A phenylalanine sits among the charged side chains of a helix near the end of our target, a MazF-family toxin from Lentilactobacillus kisonensis. The binder is a 124-residue nanobody, numbered sequentially along its chain. Every structure and binding effect here is a model's prediction, not an experimental finding.

Target: MMDTNDVLVAFIAYKEKTGGKTRPVLLISKRGRQLSVFRITSKYQSKSPRIQKAYCHIVDWQQANLRKPSWIDVGQTITINSEKIKVVKIGTLSDADVFRLSEFIEKHRLEAK

Starting nanobody: QVQLVESGGGLVQTGDSLRLSCAASGRTSILYLMGWFRQAPGKERELVAAIRLNIDSTYYADFAKGRFTISRDNAKNMLYLRMSSLKPEDTAVYYCAATAQGGGGNRSKMFAYWGQGTQVTVSS

The starting design, which the model cannot place on the target with confidence, is the current lead as we begin.

## Candidate 1

What does Asn106Glu do in the nanobody's CDR3?

Result: The modelled interface improves, and this becomes the current lead. Glu106 lies against target Arg31 and forms a backbone-to-backbone hydrogen bond with Lys30. That bond needs no particular side chain, but a negative charge plausibly suits these basic neighbours.

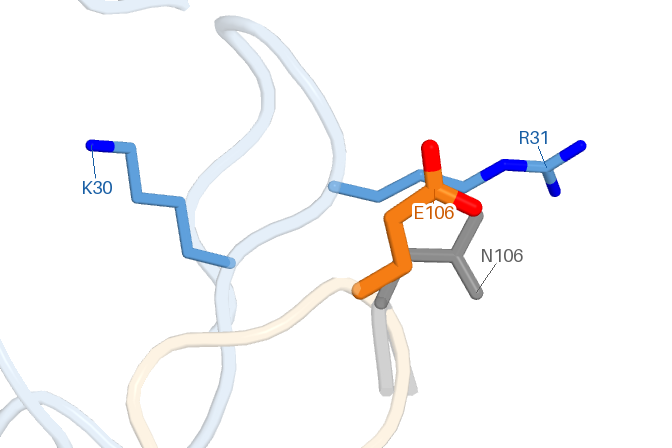
Asn106Glu by target Lys30 and Arg31, with the old side chain gray, the new one orange and target residues blue. Each close-up shows one of several predicted models, with close polar atoms joined by dashes; the description keeps to bonds found in a majority of the models.

## Candidate 2

How does the amide fare at the same position, in Glu106Gln?

Result: Predicted affinity falls sharply. The binder has no reliable placement, so the contacts with target Lys30 and Arg31 cannot be assigned. Glutamine has nearly glutamate's shape, which suggests that charge matters.

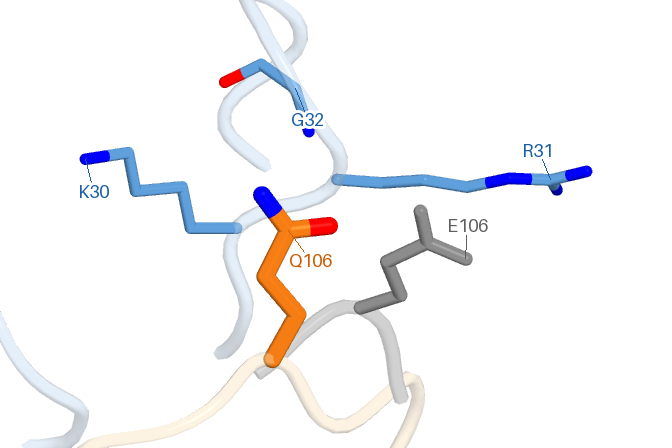
Glu106Gln with target Lys30, Arg31 and Gly32.

## Candidate 3

What follows from Met110Tyr, also in CDR3?

Result: This is expected to be a stronger binder, and the change is kept. Methionine rested against target Leu101 and Ile105. Tyrosine retains both, reaches Ser102 and Asn5, and hydrogen-bonds to Asn5. A ring with a polar tip seems well matched to a greasy patch with a polar rim.

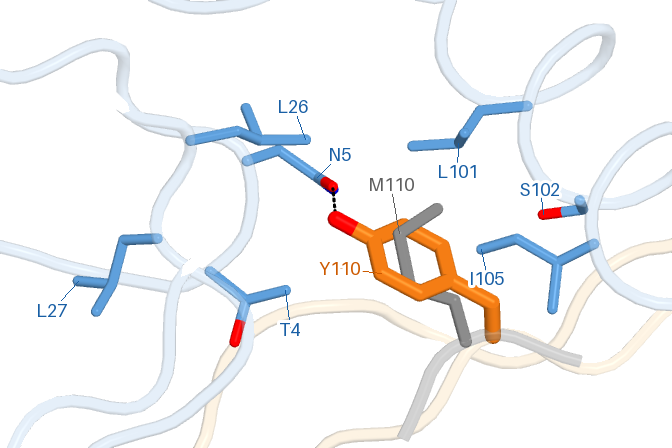
Met110Tyr with target residues including Asn5, Leu101, Ser102 and Ile105.

## Candidate 4

What about Phe111Tyr, next door in CDR3?

Result: It ranks far lower. Phenylalanine only grazed target Ser102, yet the added hydroxyl leaves the docking uncertain. So light a contact does not explain the loss.

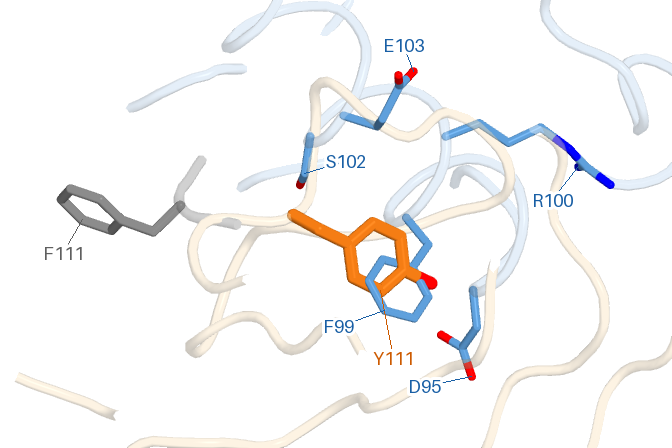
Phe111Tyr laid onto the earlier pose, near target Phe99, Ser102 and Glu103.

## Candidate 5

Where does the CDR3 change Ala112Asn take us?

Result: The predicted effect is strongly negative. Alanine brushed the target's Ser102 and Glu106, while asparagine yields no dependable arrangement. Perhaps its amide would be buried against the helix without good hydrogen-bond partners.

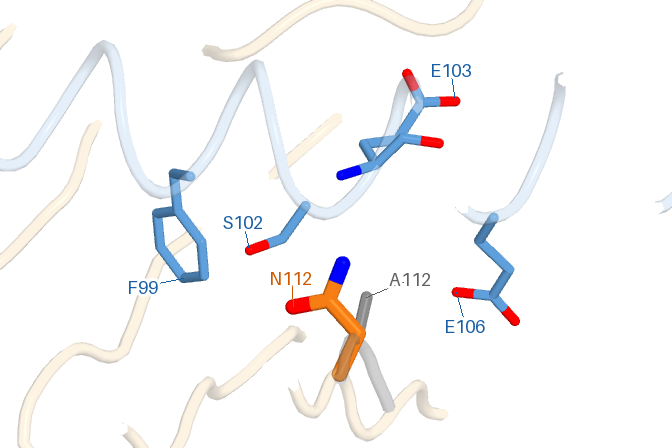
Ala112Asn with target Phe99, Ser102, Glu103 and Glu106.

## Candidate 6

In CDR2, what comes of Arg52Lys?

Result: It ranks lower. Lysine preserves arginine's contact and salt bridge with target Asp95, but the binder's Tyr32 loses its hydrogen bond to that aspartate. Arginine's broad, flat tip may organize this corner better.

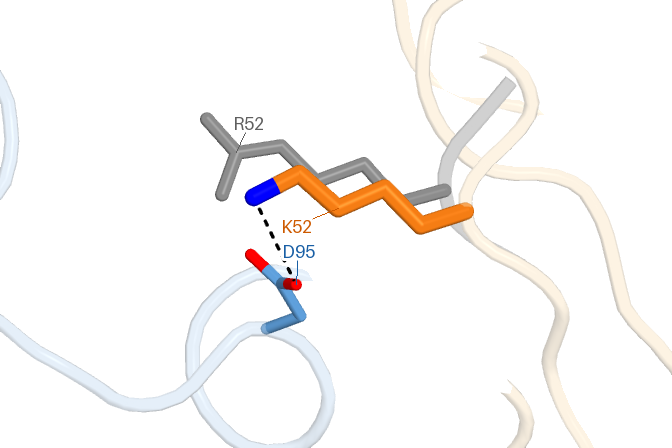
Arg52Lys with target Asp95.

## Candidate 7

What happens when CDR3 gains a side chain through Gly104Ser?

Result: The modelled interface deteriorates badly. Glycine had no lasting contact, and serine merely skims target Ser29. The binder moves, losing its Arg45 salt bridge and Trp114 contact with target Glu103, along with its Leu47 contact with target Arg100. The loop may need glycine's backbone freedom.

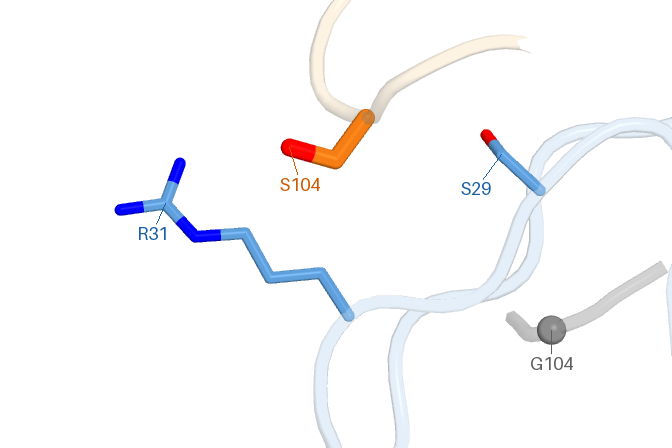
Gly104Ser with target Ser29 and Arg31.

## Candidate 8

And when CDR3 gives up a side chain, in Tyr110Gly?

Result: Predicted affinity drops steeply. Glycine keeps none of tyrosine's contacts with target Asn5, Leu101, Ser102 and Ile105. The binder repositions, and its Thr99 leaves target Phe99, suggesting that the ring anchors the loop.

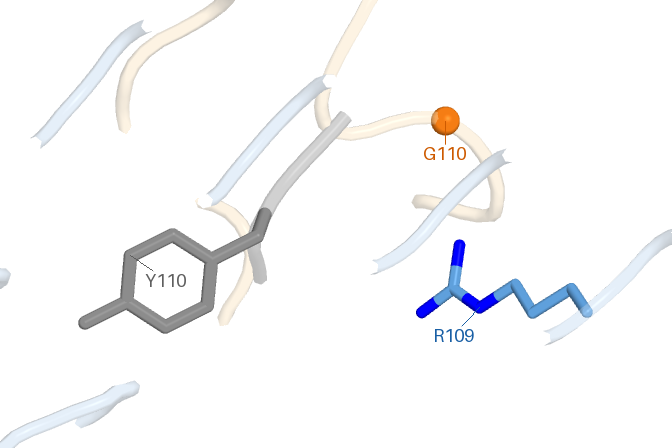
Tyr110Gly with target Arg109.

## Candidate 9

What does reversing a CDR3 charge with Glu106Lys bring?

Result: This is expected to be a much weaker binder. In the current lead, the glutamate only lightly meets target Ser29 and Arg31, and with lysine no convincing complex emerges. Since asparagine and glutamine also trail glutamate, attraction to this basic region is a reasonable inference.

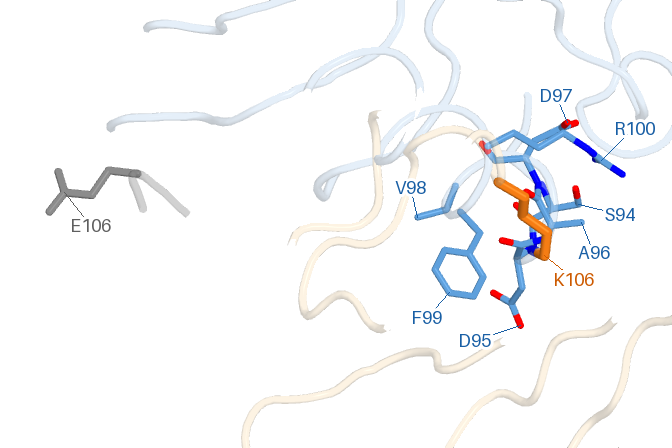
Glu106Lys laid onto the earlier pose, with target Ser94 through Arg100.

## Candidate 10

How does Ser57Ala play out in CDR2?

Result: The predicted effect is negative. Neither residue holds a contact with the target, yet binder Phe37 parts from target Glu103, and binder Glu44 loses its salt bridge to target Lys107. Local contacts do not account for these distant losses.

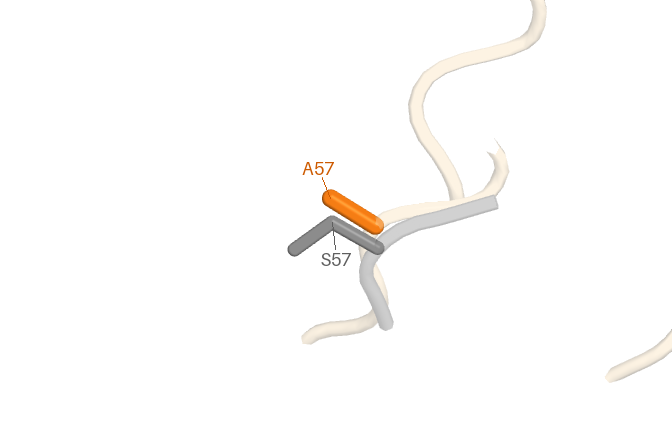
Ser57Ala, with no target residue close enough to draw.

## Candidate 11

Turning to CDR1, what does Leu33Asn do?

Result: It ranks far below the current lead. Leucine nestled against target Asp95, Val98 and Phe99, whereas asparagine leaves the binder's position unresolved. The two are similar in size, so polarity is the likely problem on this largely hydrophobic patch.

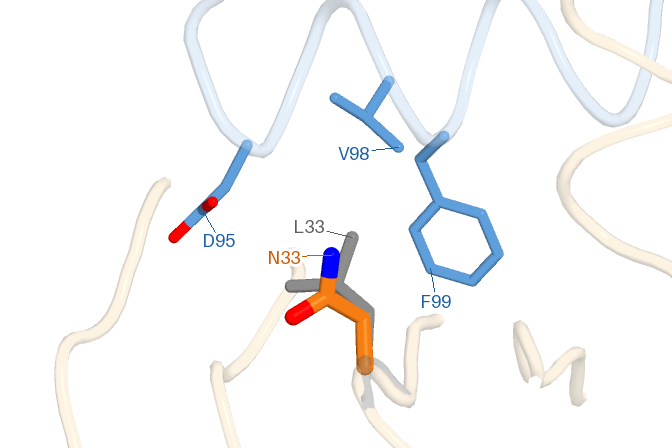
Leu33Asn laid onto the earlier pose, with target Asp95, Val98 and Phe99.

## Candidate 12

What of a ring nearby in CDR1, with Gly35Tyr?

Result: The predicted effect is about neutral, and the current lead stays. Glycine scarcely reached target Phe99, while tyrosine contacts both Asp95 and Phe99 and hydrogen-bonds to their backbones. The binder settles differently, and its Ala112 gains contacts with target Phe99, Glu103 and Glu106. However, binder Tyr32, Leu33 and Phe37 lose their links to Asp95, Phe99 and Glu103, respectively. Gains and losses appear to cancel.

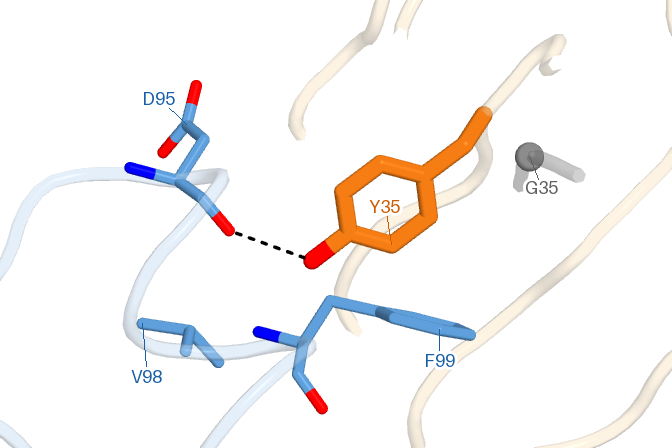
Gly35Tyr with target Asp95, Val98 and Phe99.

## Candidate 13

Back in CDR2, how does Arg52His compare?

Result: Predicted affinity falls a long way. Arginine formed a salt bridge with target Asp95, and with histidine the docking becomes doubtful. Shorter and mostly uncharged, histidine probably cannot supply the ion pair that even lysine retained.

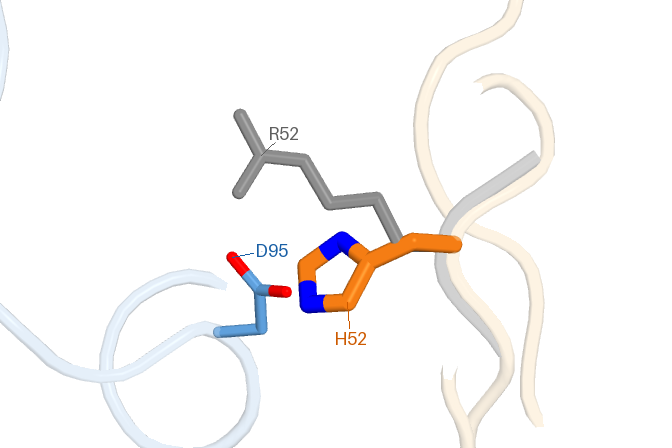
Arg52His laid onto the earlier pose, with target Asp95.

## Candidate 14

What is the effect of Ala112Ile in CDR3?

Result: The modelled interface improves greatly, giving a new current lead. Where alanine just reached the target's Ser102 and Glu106, isoleucine fits against both, plus Phe99 and Glu103. Binder Tyr32 loses its hydrogen bond to target Asp95, evidently an affordable cost. Given the asparagine result, the benefit probably comes from nonpolar bulk covering the ring and the glutamates' carbon stems.

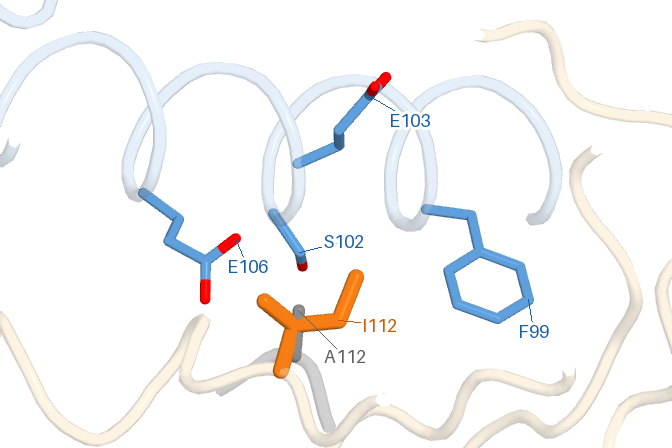
Ala112Ile with target Phe99, Ser102, Glu103 and Glu106.

## Candidate 15

How does CDR1 respond to Leu33Met?

Result: The model expects a far weaker binder. Leucine's fit against target Asp95, Val98 and Phe99 gives way to an uncertain placement. Methionine is hydrophobic too, so leucine's compact, branched shape seems to count.

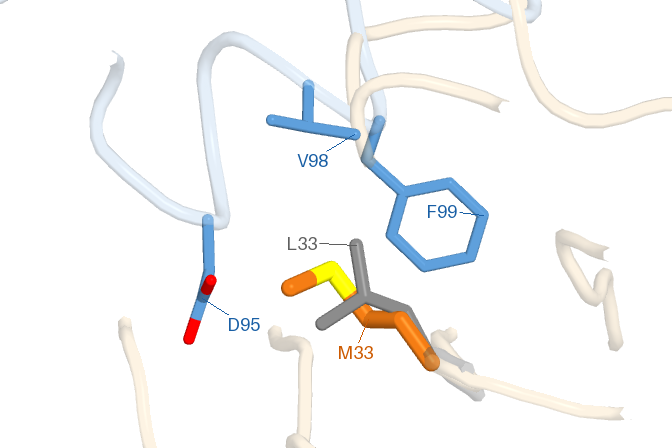
Leu33Met laid onto the earlier pose, with target Asp95, Val98 and Phe99.

## Candidate 16

What does Gly35Trp produce in the same loop?

Result: The modelled interface deteriorates severely. In place of glycine's faint contact with target Phe99, tryptophan meets Val98 and Phe99 and hydrogen-bonds to the Asp95 backbone. But binder Leu47 comes off target Phe99 and Arg100, and binder Ala97 comes off Phe99. Like tyrosine, it seems to win contacts at its neighbours' expense, here at a higher price.

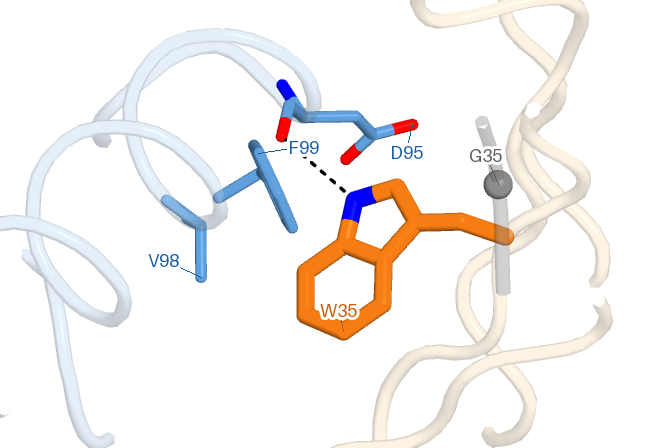
Gly35Trp with target Asp95, Val98 and Phe99.

## Candidate 17

And what of Leu33Trp in CDR1?

Result: It ranks much lower. Leucine sat against target Asp95, Val98 and Phe99, but tryptophan gives no trustworthy complex. The double ring may be too large for a spot that appears selective for both shape and polarity.

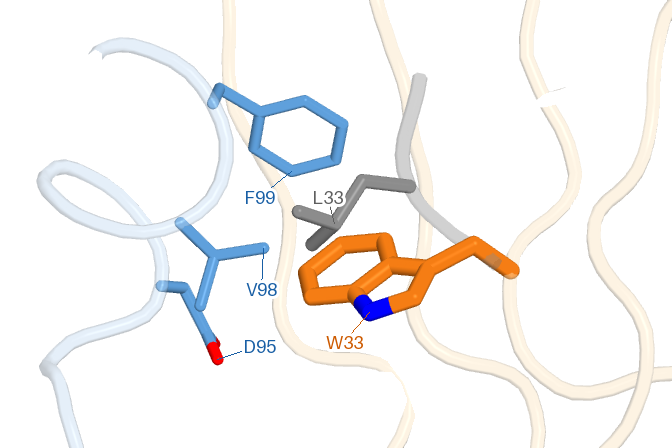
Leu33Trp laid onto the earlier pose, with target Asp95, Val98 and Phe99.

## The best design

Candidate 14 is the best overall, carrying Asn106Glu, Met110Tyr and Ala112Ile. It ranks far above the start, and its interface is predicted with confidence.

Final nanobody: QVQLVESGGGLVQTGDSLRLSCAASGRTSILYLMGWFRQAPGKERELVAAIRLNIDSTYYADFAKGRFTISRDNAKNMLYLRMSSLKPEDTAVYYCAATAQGGGGERSKYFIYWGQGTQVTVSS

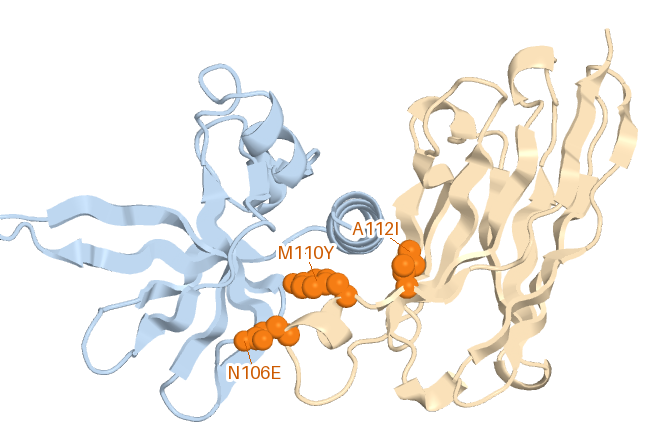
The whole final complex, target pale blue and binder pale orange, with the changed side chains as orange spheres.

## What does this target want?

The predictions favor a nonpolar enclosure for target Phe99, built from binder Leu33, Phe37, Leu47, Ala50, Ala97, Thr99 and Ile112. Within it, they prefer leucine's shape at position 33 and hydrophobic bulk at 112. Beside it, binder Tyr110 covers target Ile28, Leu101, Ser102 and Ile105 and hydrogen-bonds to Asn5.

Around this core, they favor complementary charges. Binder Arg52 pairs with target Asp95, Arg45 with Glu103, and Glu44 with Lys107. Binder Tyr59 and Trp114 add hydrogen bonds to the target's Arg100 and Glu106, respectively, although of these five binder positions only 52 was varied. Binder position 106 does best as glutamate, which in the final complex hydrogen-bonds to target Ser36 and touches Thr77.

The predictions argue against asparagine at binder positions 33 and 112, tryptophan at 33 or 35, and giving up the ring at 110 or the arginine at 52. They also favor leaving the binder's Ser57, Gly104 and Phe111 alone, since residues that hardly meet the target can still affect the modelled fit.